# Substitutions in a minibinder against GTP pyrophosphokinase

The target is GTP pyrophosphokinase from Pseudomonadota.

Target sequence: MYLFDSLKDVAKEYLSEPQLEALRRSYLVAKDAHEGQTRSSGEPYIIHPVAVARILAEMRLDLETLQAALLHDVIEDTEVTKEELEGEFGTAVAELVDGVSKLDKLKFRDRKEAQAENFRKMVLAMVQDIRVILIKLSDRTHNMRTLGALRPDKRRRIARETLEIYSPLAHRLGIHNIKLSSKSWVLKRYTQIATAF

Starting minibinder: QPQEAFKEFLRLVREIFKKRLGKPDVTIEEFQEVLREAEEEVRRRFKDLLGGEKNRSIQVILRLFEVMIEILKALSQ

Predicted structure:
Amino acid sequence: MYLFDSLKDVAKEYLSEPQLEALRRSYLVAKDAHEGQTRSSGEPYIIHPVAVARILAEMRLDLETLQAALLHDVIEDTEVTKEELEGEFGTAVAELVDGVSKLDKLKFRDRKEAQAENFRKMVLAMVQDIRVILIKLSDRTHNMRTLGALRPDKRRRIARETLEIYSPLAHRLGIHNIKLSSKSWVLKRYTQIATAF
Amino acid sequence: QPQEAFKEFLRLVREIFKKRLGKPDVTIEEFQEVLREAEEEVRRRFKDLLGGEKNRSIQVILRLFEVMIEILKALSQ
């Protein structure tokens, strides 16, 4: 409950009380599904989905997007199925979670093909639902802020993917939502986070 | 009503993208064209709603379209 308040404090600025209760239910399902799971730094795993949802709430995204952010790892990391999510939260939330999961499964095989893979991932996200790419960008943003909480092999892969795939999108979207004196400040911050470790 | 406008916006964008990008051989030029058309249609249809903080989510997505168009120009060179 205390962790959920960090998300609620942002979301209550634009969501109704019934929507906040629905959001709380999604949090509780995600928390229960991730029970006993930790990040490499030892903190409860649920902290990550909540942080991702908070980033999206600062952009004022709709209830379904925030619910999908809270639930975005449950299909990959727990026993929860897409069909169970659909039954409890509806088709839109289930399809968003599934879309984020499918985007994660795309792999780079060659550096020269990295730009083609970026293009393919963007097309896939846009055709399914534009909210999928926003959830993914927010996911990568939180991972970049918390690289020390990731396993060393995942840390290197996430930093490389962020710089090669998501950096142009995430930096520009971050600048749009934050009053900054220079665009170079945002790029420098993400580069420092990505390369410090 | 900002949440209802966002739902209508999402429906419009989904319809455009499903029709234009729902095929296997989408080119970079086609994707750029579709993004520009979507941006223009959204700005036209939601013109009265785009000037305020209440529609931040729509503005974020329009910014995403602009950034993607810039990236695609770089890829086509």

Every structure and binding outcome here is a computed prediction, with no measurement behind it.

## Step 1: T27I

T27I decreases predicted affinity, so the starting sequence remains the working design. Position 27 lies in a binder loop, where neither threonine nor isoleucine keeps in touch with the target. The binder's Leu75 gains a contact with target Phe119, but the contacts do not explain the decline.

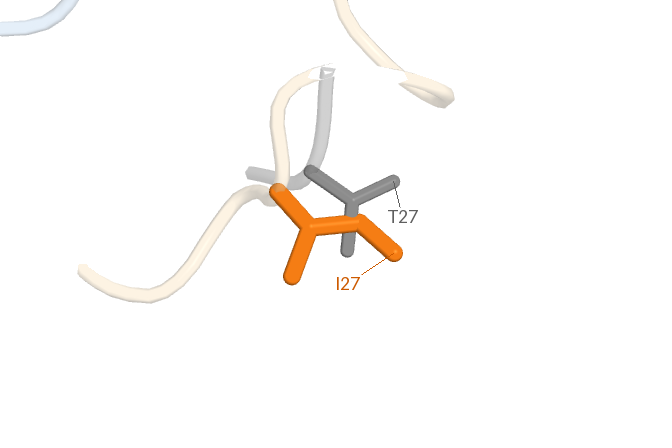
T27I, with the old side chain in gray and the new one in orange; target residues, blue in close-ups, are too distant to appear here. Each close-up shows one of several predicted models, with close polar atoms joined by dashes; only those that persist from model to model count as bonds in the text.

## Step 2: V67A

V67A ranks higher and joins the working design. In binder helix 3, valine rests against target Leu169 and Arg172, while alanine keeps only the Arg172 contact in this model. The smaller side chain may let the helix settle more comfortably against the target, although no new contact accounts for the gain.

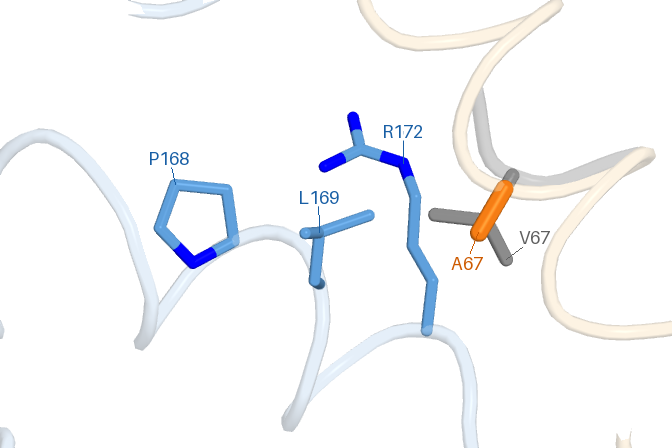
V67A beside target Pro168, Leu169 and Arg172.

## Step 3: F17L

With F17L, predicted affinity decreases, and the substitution is dropped. Phe17, in binder helix 1, only grazes target Val127 and Ile130, and leucine retains just a faint touch on Val127. Among other shifts, the binder's Phe65 loses target Ile130, while its Val60 and Leu64 reach target Leu134. The ring at position 17 may help position neighboring binder side chains.

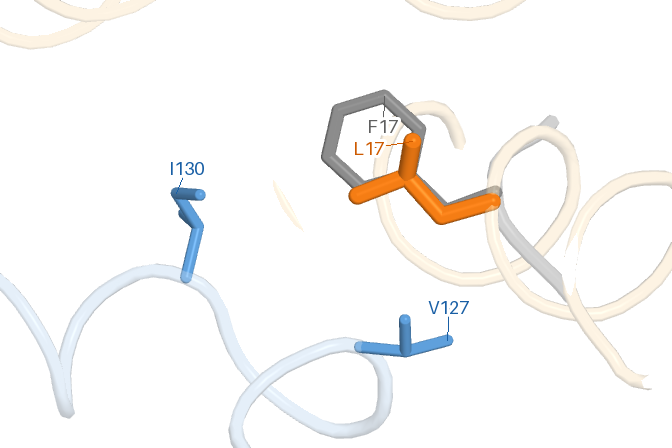
F17L with target Val127 and Ile130.

## Step 4: F17E

F17E ranks far lower than the working design, which keeps Phe17. Glutamate lies against target Val127 more firmly than the ring does, but gives up the light contact with Ile130. The binder's Arg14 also loses its hydrogen bond to the backbone of target Gln128. Placing a carboxylate among nonpolar side chains is probably costly, since it sheds water without finding a charged partner.

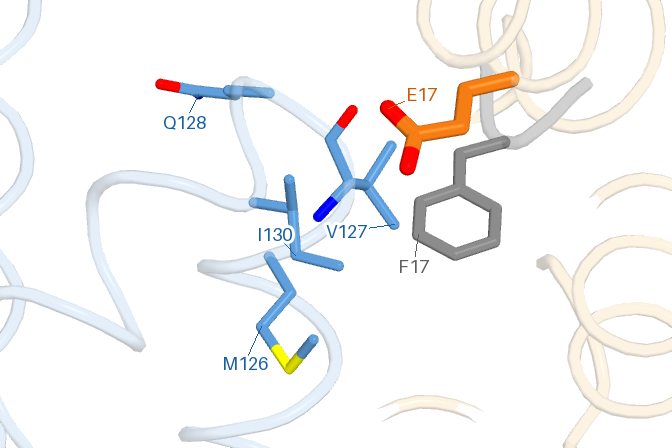
F17E near target Met126, Val127, Gln128 and Ile130.

## Step 5: F31Q

F31Q leaves predicted affinity essentially unchanged and is not adopted. Phe31, in binder helix 2, leans on target Val123. Glutamine preserves that contact, meets target Arg120 and hydrogen-bonds to its backbone. Elsewhere, the main-chain hydrogen bond between binder Ser57 and target Met59 disappears, while binder Ile28 and Leu75 gain contacts. These gains and losses may roughly cancel.

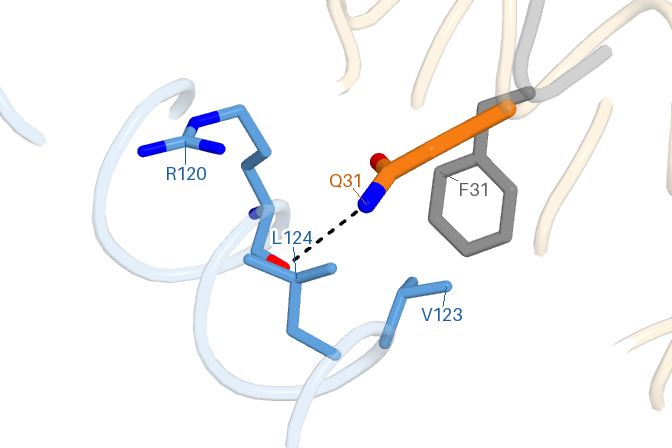
F31Q alongside target Arg120, Val123 and Leu124.

## Step 6: F17I

Predicted affinity decreases sharply with F17I, and the binder retains Phe17. Isoleucine presses against target Val127 but lacks the ring's glancing contact with Ile130. Leucine, glutamate and isoleucine all fall short here, so hydrophobicity alone appears insufficient. The position probably suits the size and flat shape of phenylalanine, and isoleucine's branching near the backbone may fit this helix especially poorly.

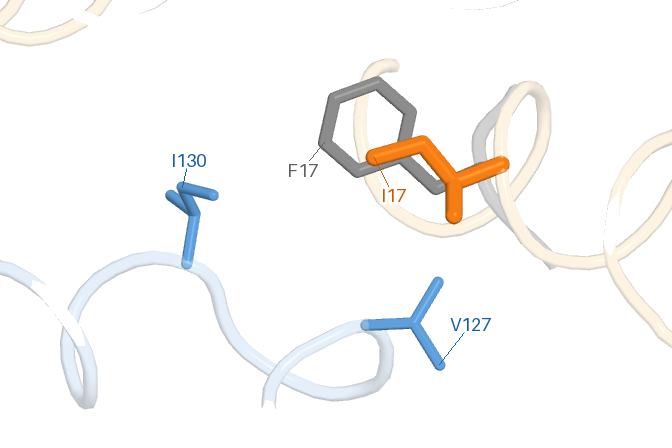
F17I next to target Val127 and Ile130.

## Step 7: L10F

The L10F variant ranks much lower and is set aside. Leu10, in binder helix 1, lies along target Arg131, whose side chain offers a nonpolar stretch below its charged tip. Phenylalanine keeps that contact and adds target Ile130, but binder Gln3 loses its hydrogen bond to target Gln19. The ring may be too bulky for the space and displace the start of the helix.

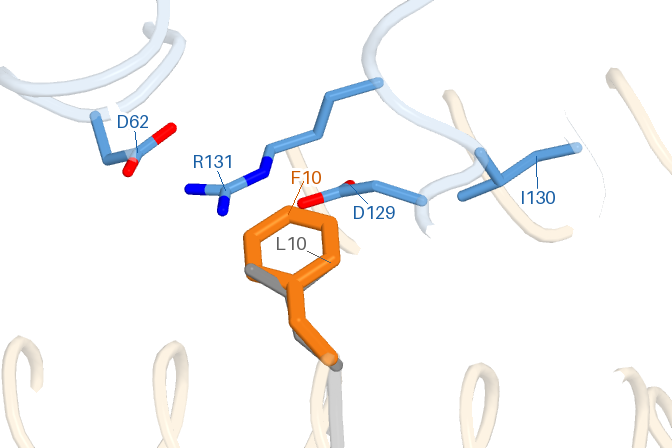
L10F among target Asp62, Asp129, Ile130 and Arg131.

## Step 8: R56S

R56S decreases predicted affinity, so Arg56 stays in binder helix 3. The arginine hydrogen-bonds to the backbone of target Glu58 and stretches across Met59 and Arg60, whereas serine makes no lasting contact. The neighboring binder Ser57 trades its interactions with target Met59 and Leu61 for a hydrogen bond to the Arg60 backbone. Arginine's reach seems to be worth more than relief from the nearby positive charge of target Arg60.

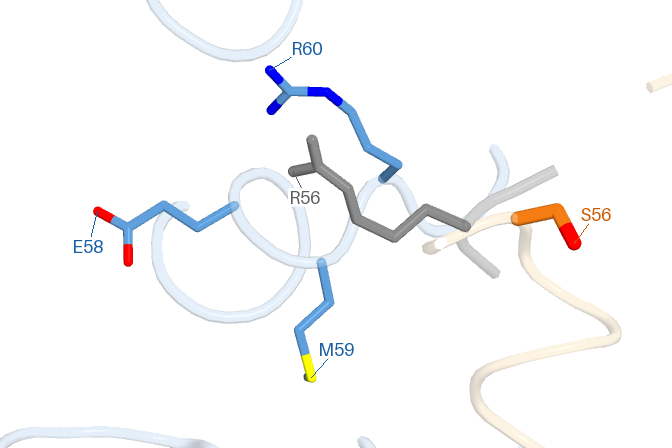
R56S opposite target Glu58, Met59 and Arg60.

## Step 9: F6K

A large decrease in predicted affinity follows F6K, which is discarded. In the working design, Phe6 of binder helix 1 nestles against target Leu61, Asp62 and Arg131. Lysine replaces this packing with a hydrogen bond to the backbone of target Arg60. A flexible, charged chain probably cannot make up for the broad surface of the ring.

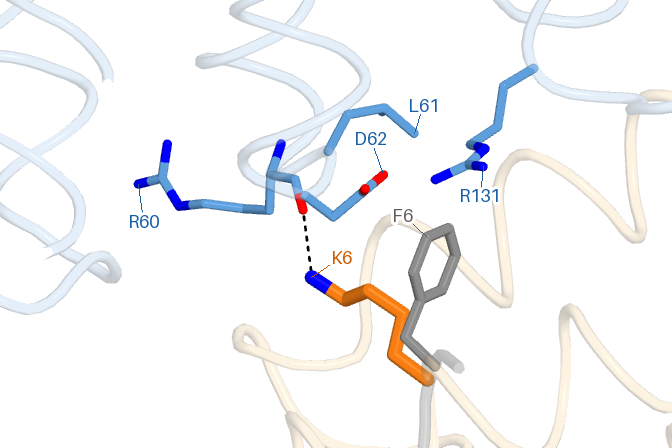
F6K with target Arg60, Leu61, Asp62 and Arg131.

## Step 10: L10G

L10G ranks far lower, and the working design keeps Leu10. With no side chain, glycine gives up the contact with target Arg131. Binder Ile61 also loses target Leu134, although binder Leu64 picks it up. Glycine likely leaves a gap at the interface, and its backbone flexibility may weaken helix 1 as well.

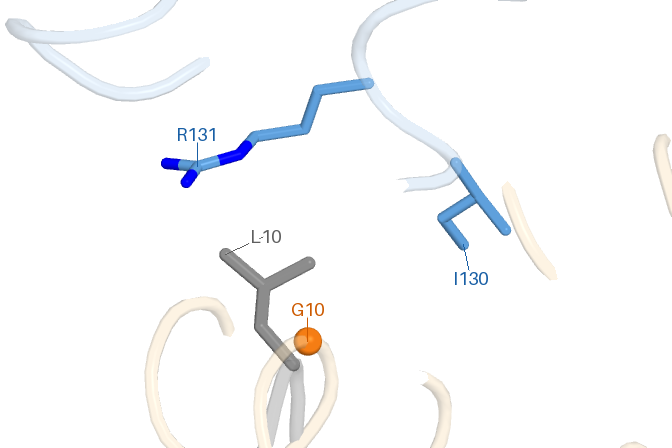
L10G beside target Ile130 and Arg131.

## Step 11: R14L

Predicted affinity decreases with R14L, so it is not carried forward. Arg14, in binder helix 1, forms a salt bridge with target Asp129 and a hydrogen bond to the Gln128 backbone, despite lying near the target's positive Arg131. Leucine can form neither and simply rests on Gln128. This target loop appears to reward a charged hydrogen-bond donor more than a nonpolar side chain.

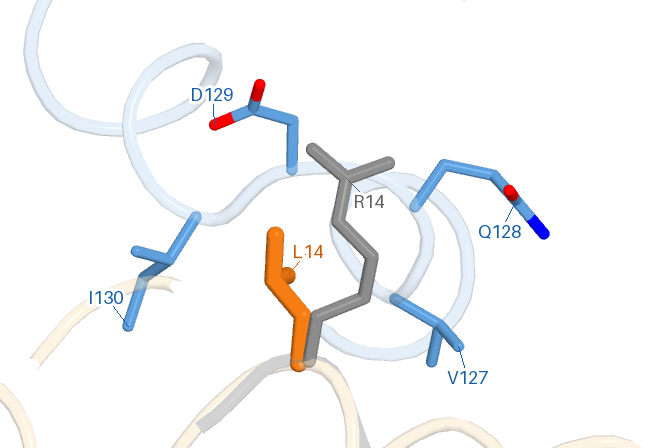
R14L near target Val127, Gln128, Asp129 and Ile130.

## Step 12: F6N

F6N greatly decreases predicted affinity, leaving the binder's Phe6 in place. Where the ring covers target Leu61, Asp62 and Arg131, asparagine only brushes Asp62. The backbone hydrogen bond between binder Ser57 and target Met59 is also lost. Together with the lysine result, this suggests that position 6 needs a broad nonpolar face, even with charged target residues around it.

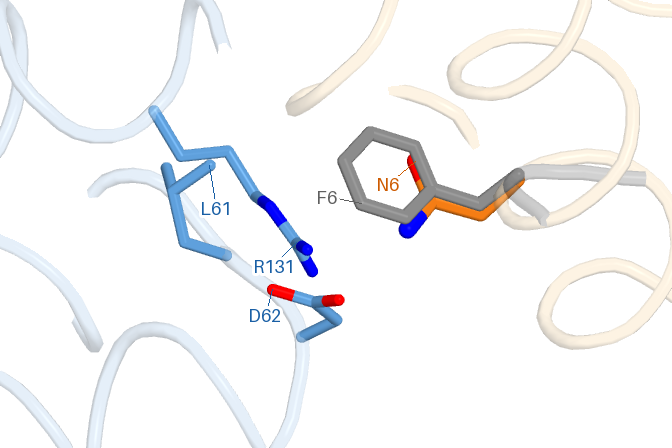
F6N facing target Leu61, Asp62 and Arg131.

## Step 13: L10M

The design with L10M ranks lower and is not kept. Methionine maintains leucine's contact with target Arg131 and extends to Ile130. However, the hydrogen bonds from binder Arg14 to target Gln128 and from binder Ser57 to target Met59 both disappear. With phenylalanine and glycine ranking far lower, position 10 seems to need a close match to leucine's size and shape, which methionine only approximates.

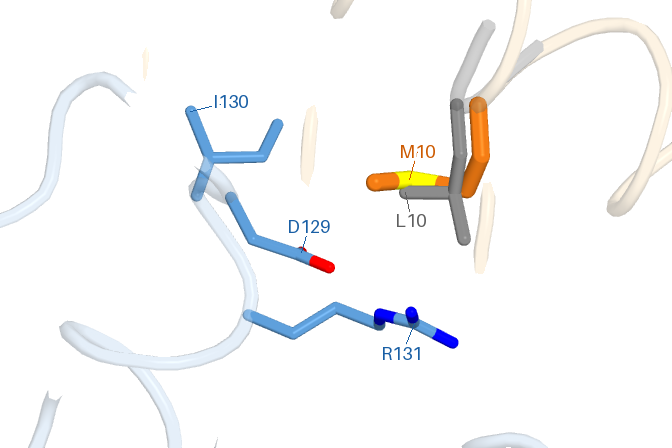
L10M with target Asp129, Ile130 and Arg131.

## Step 14: F31W

F31W decreases predicted affinity, and the working design retains Phe31. Tryptophan spreads from target Val123, which phenylalanine already touches, onto Leu124 and Val127. Binder Ser57 loses its backbone bond to target Met59, but that also happens with F31Q at no net cost. The contacts therefore offer no clear explanation, though the larger ring may be awkward to accommodate.

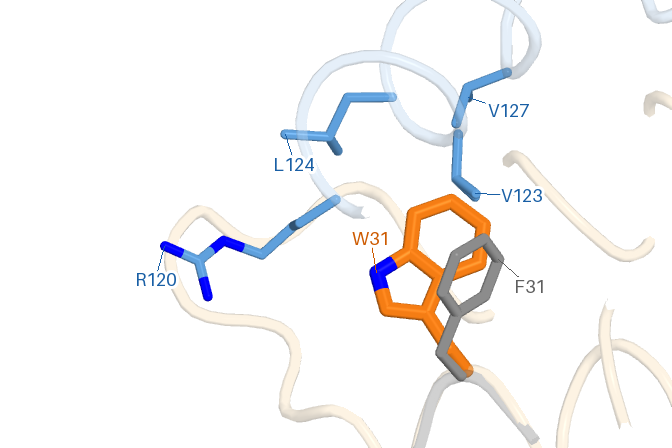
F31W alongside target Arg120, Val123, Leu124 and Val127.

## Step 15: I71W

Predicted affinity increases with I71W, and the working design now carries V67A/I71W. In binder helix 3, isoleucine touches target Phe119, Pro168 and Leu169. Tryptophan instead lies against target Asn118, Met122 and Ile165 and hydrogen-bonds to the backbone of Glu164.

The indole ring combines a wide nonpolar surface with an NH donor, which plausibly suits this site between target helices. Binder Val26 also gains target Val123, and binder Leu64 gains target Leu134 and Leu169, suggesting a closer fit beyond the substitution itself.

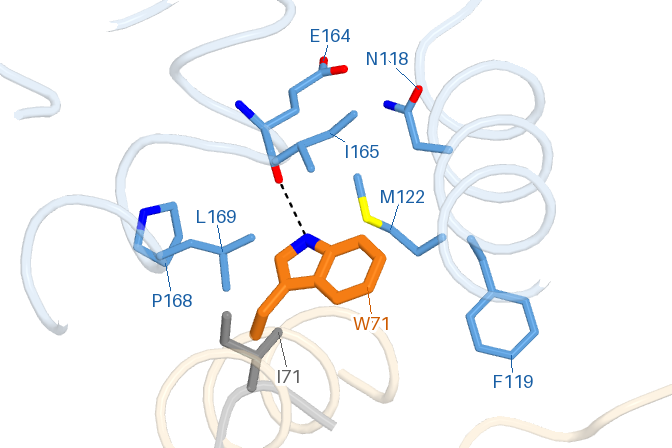
I71W among target Asn118, Phe119, Met122, Glu164, Ile165, Pro168 and Leu169.

## Step 16: F31Q

On the V67A/I71W background, F31Q ranks lower and is dropped. The binder's Phe31 now sits against target Phe119, Met122, Val123 and Met126, of which glutamine keeps only Phe119. Binder Val26, Ile28 and Leu64 also lose contacts, although helix 1 gains some. The same substitution is neutral in step 5, where the ring touches only Val123. Its fuller role in this nonpolar patch probably makes it harder to replace.

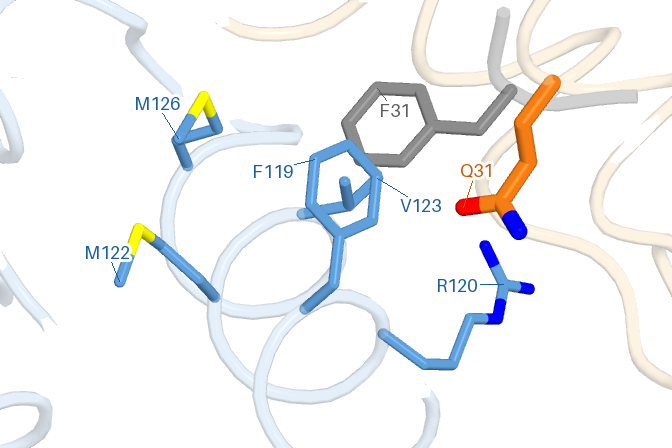
F31Q with target Phe119, Arg120, Met122, Val123 and Met126.

## Step 17: W71Q

W71Q decreases predicted affinity, so the binder keeps Trp71. Glutamine touches target Phe119 and Pro168, giving up tryptophan's contacts with Asn118, Met122 and Ile165 and its bond to the Glu164 backbone. Glutamine can also donate a hydrogen bond, but it apparently lacks the bulk and geometry to occupy the same site.

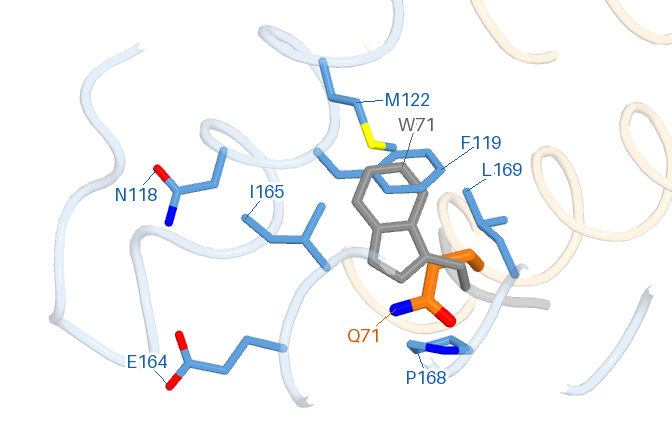
W71Q near target Asn118, Phe119, Met122, Glu164, Ile165, Pro168 and Leu169.

## Step 18: V26F

V26F ranks lower, and the working design is unchanged. From its binder loop, Val26 touches target Val123. Phenylalanine adds contacts with target Arg120 and Leu124, plus a backbone hydrogen bond to Arg120. Meanwhile, binder Phe31, Leu64 and Phe65 lose target Met122, Leu134 and Met126, respectively. The larger residue may gain its local contacts by loosening the central packing.

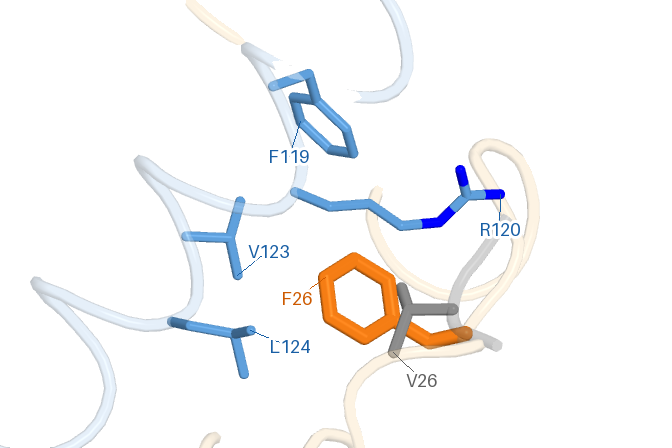
V26F beside target Phe119, Arg120, Val123 and Leu124.

## The resulting design

The best design overall is V67A/I71W. It ranks higher than the starting minibinder, and its interface is predicted with confidence.

Final sequence: QPQEAFKEFLRLVREIFKKRLGKPDVTIEEFQEVLREAEEEVRRRFKDLLGGEKNRSIQVILRLFEAMIEWLKALSQ

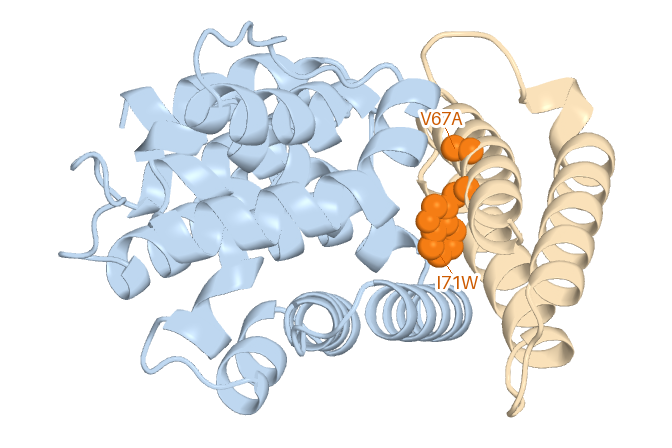
The whole final complex, with the target in pale blue, the binder in pale orange and the V67A/I71W side chains as orange spheres.

## What this target wants from a binder

The predictions favor a nonpolar face on binder helix 3. Val60, Ile61, Leu64, Phe65, Met68, Leu72 and Leu75 cover a target surface that includes Met59, Phe119, Met122, Met126, Ile130, Leu134 and Leu169, although their roles are inferred from contacts alone. On the same helix, position 67 favors alanine over valine. Position 71 favors tryptophan, which packs between target helices and bonds to the backbone of target Glu164.

On binder helix 1, the models prefer phenylalanine at 6, leucine at 10 and phenylalanine at 17. The largest decreases in predicted affinity occur at these positions, even though Phe17 has little direct contact with the target. On helix 2, phenylalanine at 31 ranks above glutamine once the binder carries Trp71. Arginine is favored at binder positions 14 and 56, where it hydrogen-bonds to the target backbone and, at 14, pairs with target Asp129.

The predictions argue against polar replacements for the binder's Phe6 and Trp71, nonaromatic residues at 17, glycine at 10 and removal of either arginine. They also disfavor phenylalanine or methionine at 10, phenylalanine at 26 and tryptophan at 31. Each of these last four touches more of the target yet ranks lower, so an added contact should be weighed against what changes across the rest of the interface.